# Designing a minibinder against a collagen-like protein

The target is a collagen-like protein from Salinimicrobium.

Target sequence: MKKLLTFFTLATFALTSCSSDDVGPQGPPGPPGPPGEDGLVGIVFDIEGDFTEDNNYSLEAFYEDFTDEDVFETDVVHVYLLTGNDGEAEGEPVDIWSPLPQTRYVDGGGSMQYNYDYTYFSTYIYLDGDVDVSTLNATYTDNQVFRIAILPATFASDNNIDVANYDAVMSALKVNEREVPTVKIKQ

Starting binder sequence: MTEEEQAILAAILAAAKKKGRSSEEAVDLFVKLVNRIETMAEFKKLRALFEDPDAKPAFQMIMKWLRDR

Predicted structure:
């Protein structure tokens, strides 16, 4: 049912009179992420950012900033938090990537969670929990790095892969992890 | 049309007017969003309408609507 009848009233008082709130733009576009080796399997890229009051303790990654490839409504998104490294393999650091959601128990009691949702044009990463996220120290909020994998809906079943297993996903994608682009998301 | 959809349309129309774009373009974009005819090209149009820093609250409202529906 097409009802465009209220065009008159709402059009004259649109939210464009909104405030000087300084929600900074997403950081400068990085180069497109490398496709999987055959170019048709998936898209992987990283973001780095701070969770702040100015961004409502959230980071949003718009896919157009990372790739010229189409992302489809049927694609699924998996997000991994960089939680550390595990020494070196062949002289190279080995990063530890942990799948979201990730729960942390904070000093003084309570918990917080790194979580996400997505559309076929962006991934939205946010803090949640029973603590006031504005009280979290920088260990939880600053310089957090996420790896975002955008995959066909049948990827896991076609490859018999548990998507919580980061190494299995990256191996199946045949992505060169050293060439994954990282973009710093500004406040 | 819901109250939420009315607010989304109003925001897109106002942003289009500020950018010197026609109301027909704004309505076409809105109709495509409502009917879930969404592509990267349509998202690029939406984002371009709201690129000014003072448009961020309206853009965030639209993005939340797109995620939640």
């Amino acid at each position: 049912m097409k009802k465009l009848l209220t065009f008159f009233t709402l059009a004259t008082f649109a939210l464009t009179s909104c405030s000087s709130d300084d929600v900074g733009p997403q950081g400068p576009p990085g180069p497109p992420g490398p496709p999987g080796e055959d170019g048709l399997v998936g898209i992987v890229f990283d973001i780095e950012g701070d969770f702040t009051e100015d961004n409502n303790y959230s980071l949003e990654a718009f896919y157009e900033d990372f790739t010229d490839e189409d992302v489809f409504e049927t694609d699924v998104v998996h997000v991994y938090l960089l939680t550390g490294n595990d020494g070196e393999a062949e002289g190279e650091p080995v990063d530890i990537w942990s799948p979201l959601p990730q729960t942390r128990y904070v000093d003084g009691g309570g918990s917080m969670q790194y979580n996400y949702d997505y559309t076929y044009f962006s991934t939205y990463i946010y803090l949640d929990g029973d603590v006031d996220v504005s009280t979290l120290n920088a260990t939880y909020t600053d310089n957090q790095v996420f790896r975002i994998a955008i995959l066909p809906a049948t990827f896991a079943s076609d490859n018999n892969i548990d998507v919580a297993n980061y190494d299995a996903v990256m191996s199946a994608l045949k992505v060169n992890e050293r060439e994954v682009p990282t973009v710093k998301i500004k406040q | 049309m819901t109250e939420e959809e009315q607010a989304i349309l109003a925001a897109i129309l106002a942003a289009a007017k500020k950018k010197g774009r026609s109301s027909e373009e704004a309505v076409d974009l809105f109709v495509k969003l409502v009917n879930r005819i969404e592509t990267m090209a349509e998202f690029k149009k939406l984002r371009a309408l709201f690129e000014d820093p003072d448009a961020k609250p309206a853009f965030q409202m639209i993005m939340k609507w797109l995620r939640d529906r």

Everything reported here, structures and outcomes alike, is computed by models; nothing has been measured in a laboratory.

## Helix 4 and the N-terminal end

Here, in trial 1, three replacements in the binder's helix 4 are examined together: F59->D, L66->Y and R67->K. The starting design is the first incumbent, and its predicted pose is too uncertain to say what any of these residues touches. Binding to the target is predicted to be diminished by the trio, so the incumbent stays. The variant's pose is no clearer. F59->D puts a charge where an aromatic ring was, which may be costly, but the three changes cannot be separated.

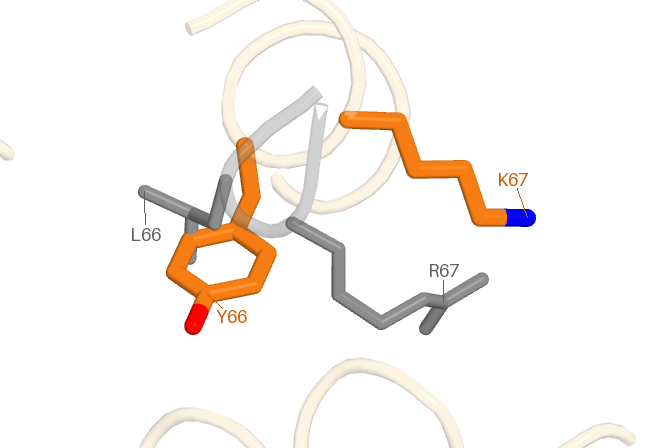
R67->K and L66->Y, with the old side chains in gray and the new ones in orange, the old binder laid onto the new pose; no target residue is close enough to be drawn. Only one of the repeated predictions is pictured each time, with dashes for its possible hydrogen bonds; the description keeps to bonds found in a majority of the models.

Trial 2 turns to the other end of the chain: M1->Y in the leading loop, with A10->K and A15->K in helix 1. Again the incumbent's pose is too uncertain to assign contacts. Engagement of the target by this triple variant is predicted to wane, and the incumbent stays. The new pose is equally unclear, so the contacts offer no explanation.

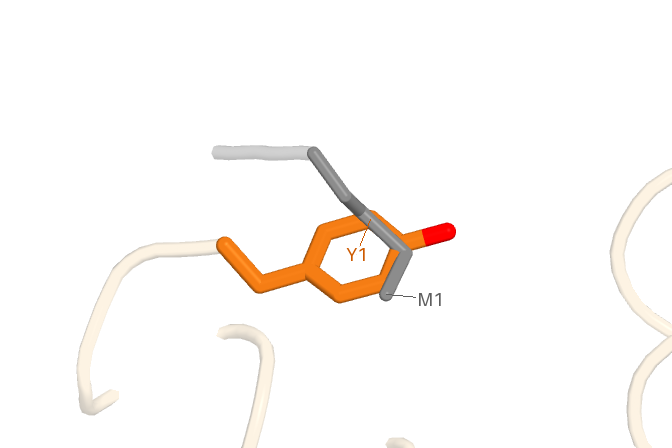
M1->Y, with the old binder laid onto the new pose; no target residue is close enough to be drawn.

## The loop before helix 3

Let's talk about I37->E, the single replacement of trial 3. It sits in the loop leading into helix 3, and what I37 touches is unknown for the same reason as before. The replacement is predicted to help binding, and the variant becomes the incumbent. The pose can now be read, yet E37 makes no lasting contact with the target. Any benefit is therefore probably indirect; perhaps a charged side chain simply suits an exposed loop better than a greasy one.

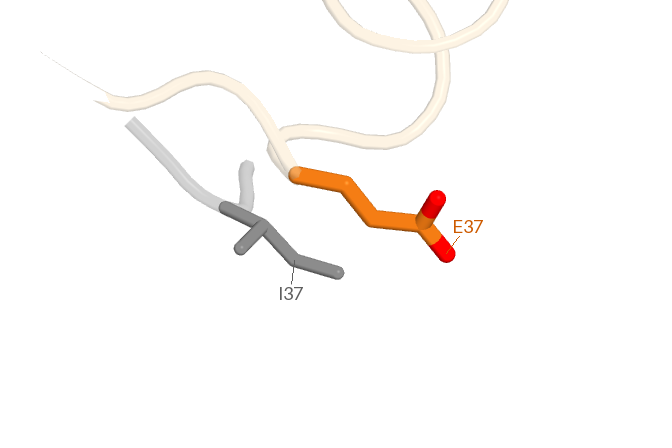
I37->E in the loop before helix 3; no target residue is close enough to be drawn.

## Two phenylalanines, on helices 3 and 4

In trial 4 the binder is altered by F43->Q. In the incumbent, F43 on helix 3 lies against the target's F62 and F121, two aromatic residues. The binder's grip on the target is predicted to be loosened severely, so the replacement is dropped. No reliable pose remains for Q43. A likely reason is that glutamine is polar and has no ring to offer two aromatic neighbors.

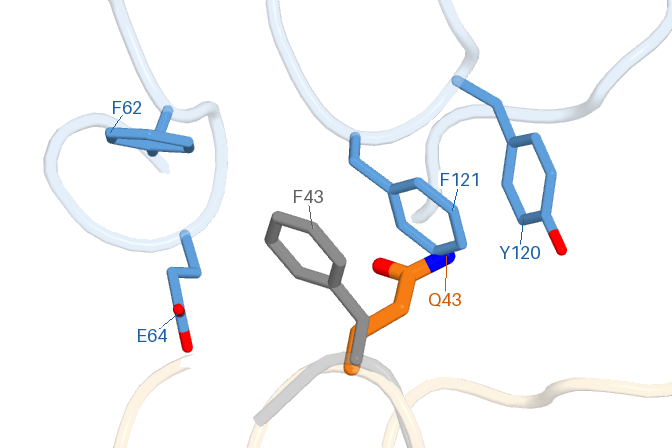
F43->Q, laid onto the earlier design's pose, near the target's F62, E64, Y120 and F121.

Here, in trial 5, F59->Y is examined. F59 on helix 4 rests on the same target residue, F62, and the replacement keeps the ring but adds a hydroxyl group. Binding to the target is predicted to be greatly diminished by it, and the incumbent stays. The pose again becomes too uncertain to read. The added polarity may be unwelcome beside F62, though without a clear pose this is only a guess.

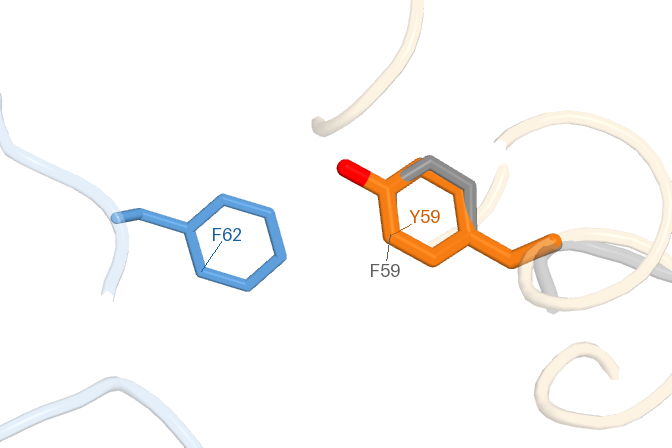
F59->Y, laid onto the earlier design's pose, beside the target's F62.

## The loop again, and its neighbors

Trial 6 replaces E38 with methionine (E38->M). This loop residue hydrogen-bonds to the target's Y120, through its backbone as well as its side chain, and also lies against F121. Engagement of the target by the E38->M variant is predicted to intensify greatly, and it becomes the incumbent. The pose shifts: M38 keeps F121 but gives up both hydrogen bonds, while R36 now meets E73, and M40 meets Y63 and V71. Methionine's nonpolar side chain probably suits F121 better than a charged one does.

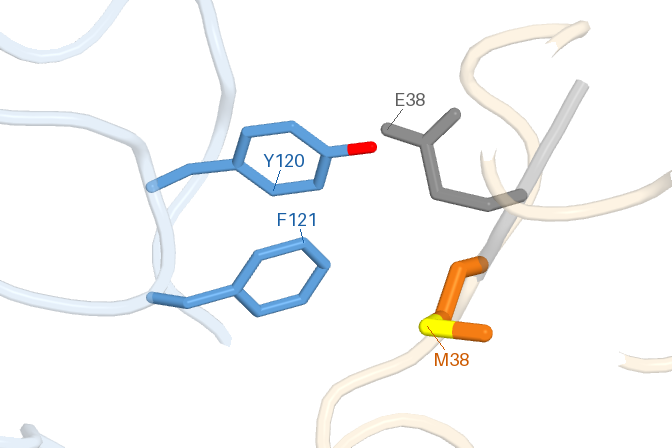
E38->M in the loop before helix 3, near the target's Y120 and F121.

Let's talk about trial 7, which combines L33->F on helix 2, R36->M in the loop and A55->L on helix 4. In the incumbent, L33 only grazes the target's F121, R36 lies against E73 and forms a salt bridge with it, and A55 has no steady contact. Together the three are predicted to help binding, and they are carried forward. In the shifted pose M36 still lies against E73, without the salt bridge, while F33 and L55 touch nothing steadily. Elsewhere, M40 gains a backbone hydrogen bond to D70, K44 a salt bridge with D68, and L66 a contact with Y120. These gains may matter, but which replacement brings them is unknown.

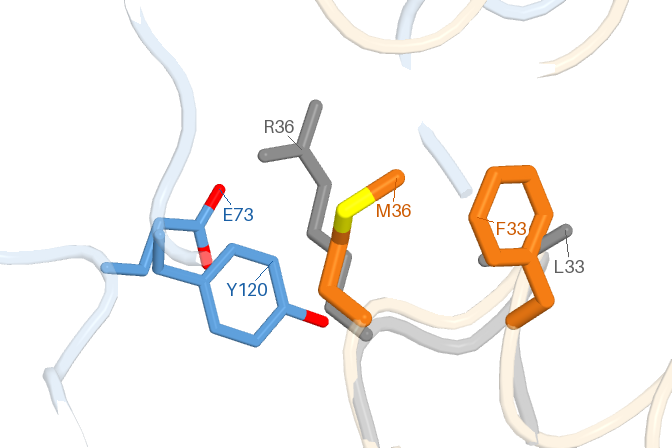
R36->M and L33->F, with the old binder laid onto the new pose, near the target's E73 and Y120.

## The phenylalanines and helix 1

In trial 8 the binder is altered by E5->D on helix 1, F43->L on helix 3 and F59->H on helix 4. E5 has no steady contact; F43 lies against the target's F62 and F121, and F59 against F62. The binder's grip is predicted to be loosened severely, and the incumbent stays. L43 now meets Y120 and F121 but not F62, and H59 scarcely reaches F62. New contacts appear at K44, M63 and R67 without rescuing the prediction. Weaker packing on F62 is a plausible cause, but the trial cannot divide the blame.

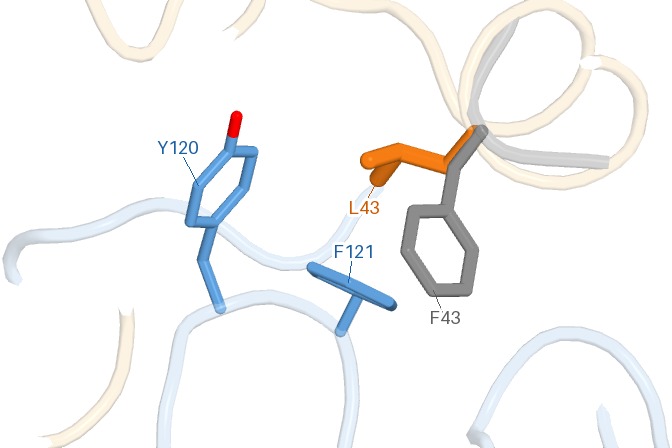
F43->L, with the old binder laid onto the new pose, near the target's Y120 and F121.

Trial 9 makes one replacement on helix 1, E4->S, where E4 has no steady contact with the target. Engagement of the target by this variant is predicted to persist essentially unchanged, and the incumbent is kept. S4 has no steady contact either, which fits the flat result.

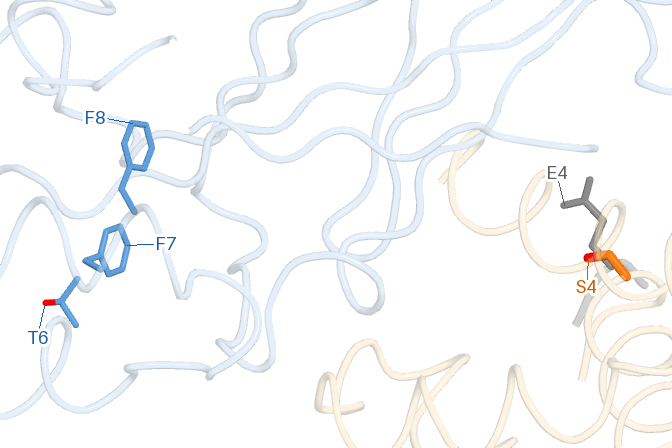
E4->S on helix 1, with the target's T6, F7 and F8.

## Helix 4's start and the loop

Here, in trial 10, D54->F is examined, near the start of helix 4. D54 has no steady target contact. Binding is predicted to be about the same with it, so the incumbent stays. F54 finds no steady partner, and although the pose shifts and R67 comes to rest on the target's D117, the prediction hardly moves. A large aromatic side chain brings little if it meets nothing.

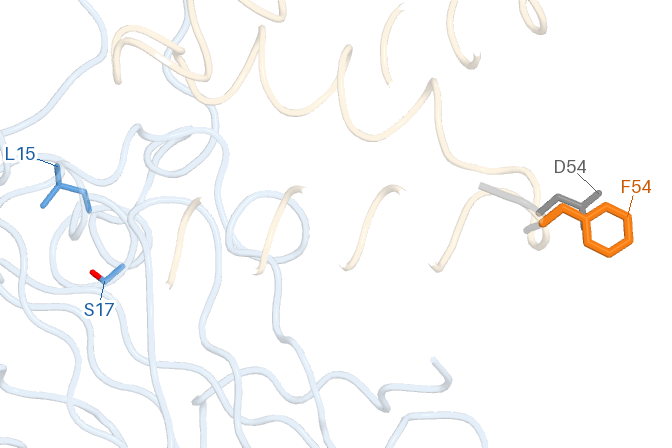
D54->F on helix 4, with the target's L15 and S17.

Let's talk about M38->L, trial 11. M38 is the loop residue that lies against the target's F121. The replacement is not predicted to change binding appreciably, and the incumbent stays. L38 keeps F121, although L66 loses Y120 as the pose shifts. Both side chains are nonpolar and similar in size, which probably explains why they are nearly interchangeable.

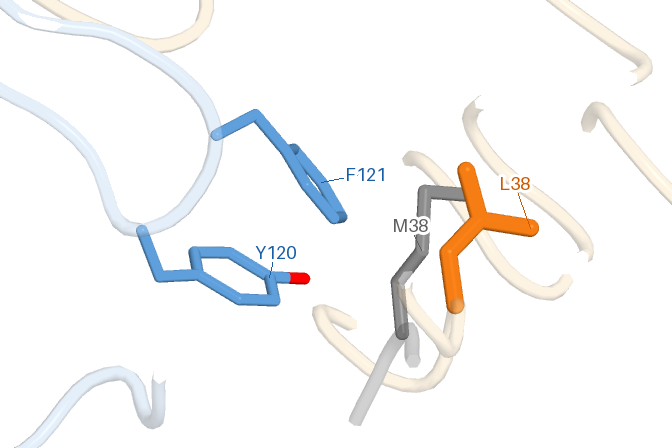
M38->L in the loop, near the target's Y120 and F121.

In trial 12 the binder is altered by E37->A in the loop, with P53->M and F59->L on helix 4. E37 just grazes the target's Y120, P53 has no steady contact, and F59 lies against F62. The grip on the target is predicted to be loosened severely, so the incumbent stays. A37 and M53 have no steady contact, L59 only brushes F62, and M36 loses E73, while R67 gains D117. Leucine's lack of a ring may weaken the contact with F62, but the replacements are not separated.

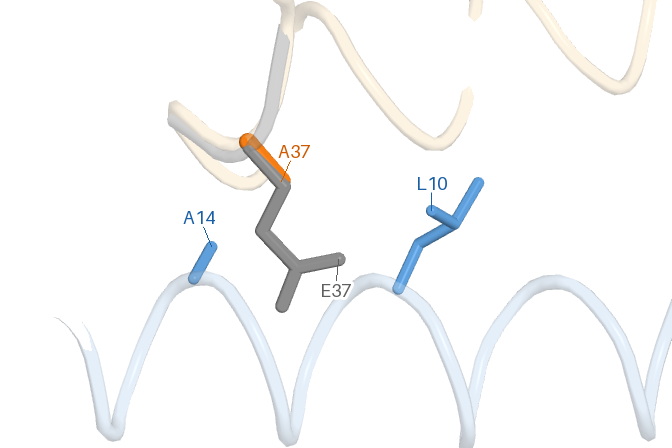
E37->A, with the old binder laid onto the new pose, and the target's L10 and A14.

## Helix 1 and the middle of helix 4

Trial 13 replaces E3 on helix 1 with arginine (E3->R), reversing the charge of a residue with no steady target contact. Engagement of the target is predicted to persist at about the same level, and the incumbent stays. R3 makes no steady contact either, so even a reversed charge seems to matter little here.

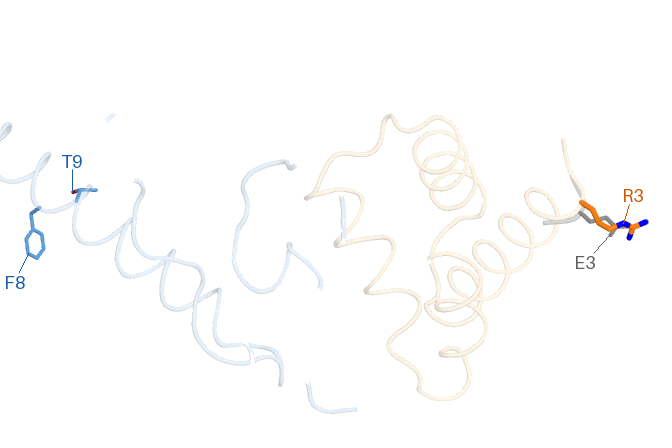
E3->R on helix 1, with the target's F8 and T9.

Here, in trial 14, Q60->E is examined. Q60 on helix 4 only grazes the target's N56. Binding is predicted to be practically unaffected, and the incumbent stays. E60 grazes N56 just as lightly, and R67 gains a contact with D117. So slight a contact probably leaves little to win or lose.

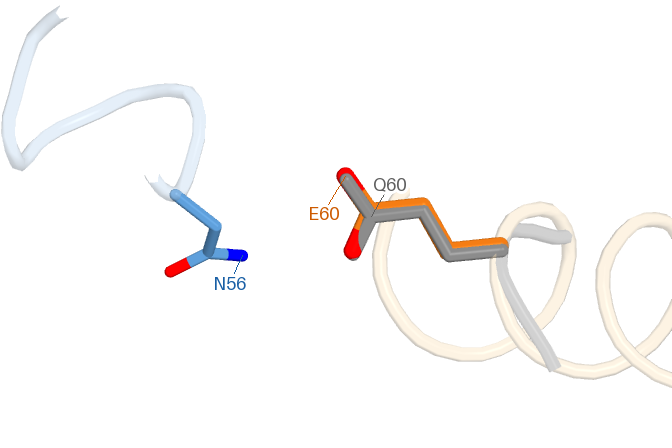
Q60->E on helix 4, beside the target's N56.

## The core contacts on helices 3 and 4

Let's talk about F43->W, trial 15. F43 lies against the target's F62 and F121. The replacement is predicted to hurt binding badly, and the incumbent stays. Yet W43 keeps both contacts and adds packing and a hydrogen bond to E64; the loop gains backbone hydrogen bonds from E37 and M38 to Y120, and M40 trades V71 for E69. The contact list does not explain the loss. Tryptophan's extra bulk may fit poorly.

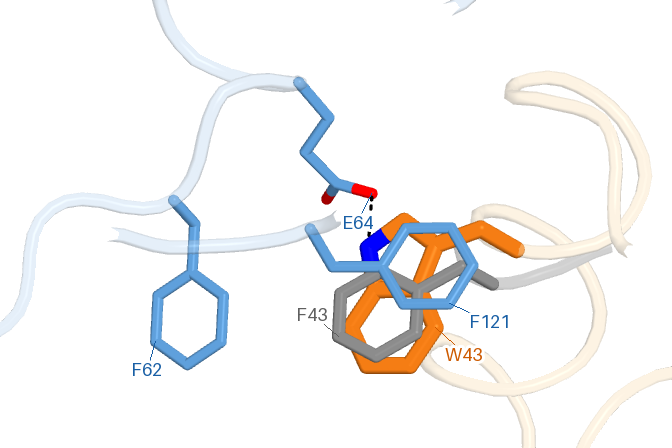
F43->W on helix 3, near the target's F62, E64 and F121.

In trial 16 the binder is altered by L66->Y. L66 on helix 4 lies against the target's T119, Y120 and F121. The grip on the target is predicted to be loosened severely, and the incumbent stays. Y66 keeps T119 and F121 but loses Y120. Contacts also vanish between M36 and E73 and between R67 and T119, as does M40's backbone hydrogen bond to D70. Tyrosine is larger and more polar than leucine, which may be what disturbs the fit.

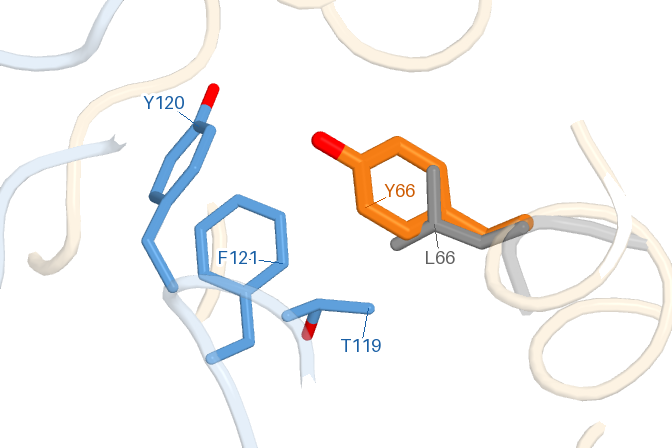
L66->Y, with the old binder laid onto the new pose, near the target's T119, Y120 and F121.

Trial 17 replaces K44 with leucine (K44->L). On helix 3, K44 lies against the target's E64 and forms a salt bridge with D68. Engagement of the target by this variant is predicted to wane, and the incumbent stays. L44 still meets E64, but the salt bridge is gone, and M40 loses D70 and V71. An uncharged side chain cannot pair with an acid, a likely part of the loss.

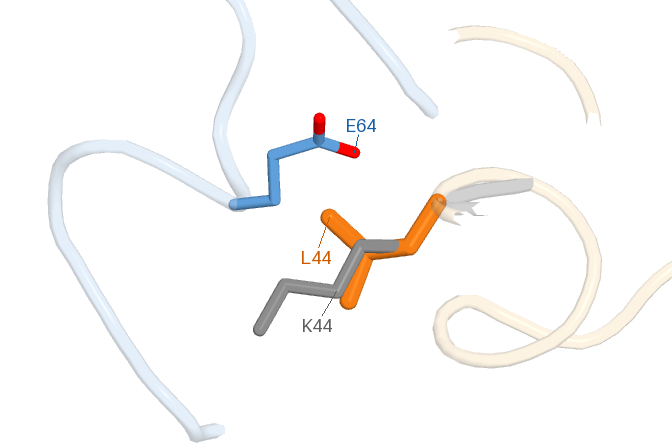
K44->L, with the old binder laid onto the new pose, beside the target's E64.

Here, in trial 18, F59->Y is examined again, now on the improved incumbent. F59 still lies against the target's F62. Binding is predicted to be greatly diminished by it, and the incumbent stays. This time the pose is readable: Y59 keeps F62, M38 gains a backbone hydrogen bond to Y120, and M63 loses F62. The hydroxyl's polarity again seems the likeliest difference, though the contacts alone do not settle it.

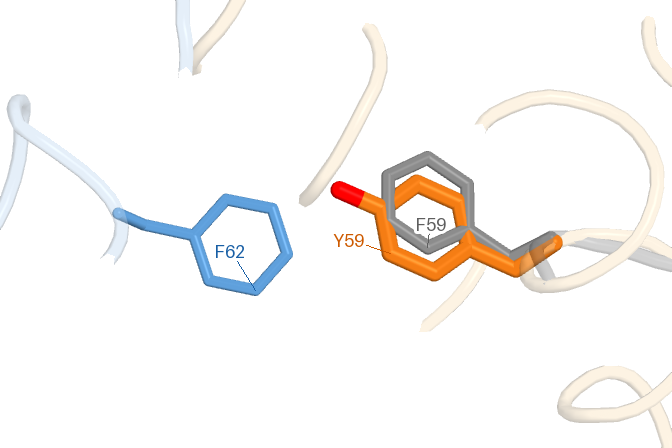
F59->Y, with the old binder laid onto the new pose, beside the target's F62.

## The final design and what this target wants

The overall best is the design from trial 7, which carries L33->F, R36->M, I37->E, E38->M and A55->L. It is predicted to bind far better than the starting design.

Final binder sequence: MTEEEQAILAAILAAAKKKGRSSEEAVDLFVKFVNMEMTMAEFKKLRALFEDPDLKPAFQMIMKWLRDR

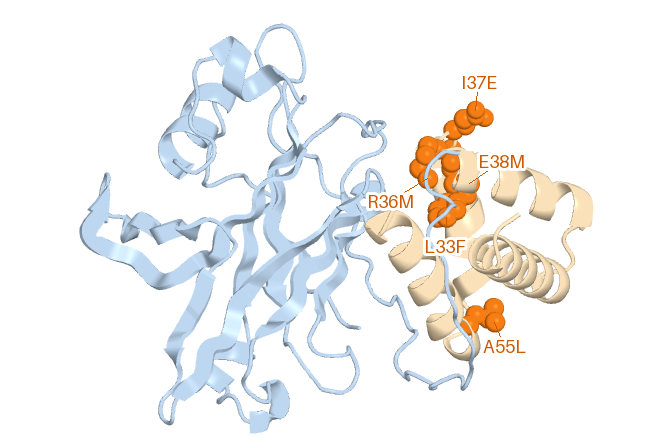
The whole final complex, target in pale blue and binder in pale orange, with the side chains that differ from the start shown as orange spheres.

The predictions favor a nonpolar center built on the target's F62, Y120 and F121. Positions 43 and 59 appear to want phenylalanine itself. At 43, glutamine and tryptophan each fare far worse alone; at 59, tyrosine does so in two different backgrounds. Leucine at either position, and histidine or aspartate at 59, appear only in losing combinations, so their own costs are uncertain. Position 66 favors leucine over tyrosine, and position 38 favors a nonpolar side chain, with methionine and leucine about equal.

Around that center the target is acidic, and positive charge has a place. K44 pairs with D68, and losing it is predicted to hurt. R47 pairs with E64 and D65, and R67 with E60, but neither is tested alone. Charge is not needed everywhere: R36->M gives up a salt bridge within a trio that is predicted to improve binding.

What to avoid, on these predictions, is adding polarity or bulk at the central positions, even when the contacts look intact. Single changes at positions 3, 4, 54 and 60, which touch the target lightly or not at all, are predicted to matter little. Position 37 is a reminder that a residue with hardly any contact can still count.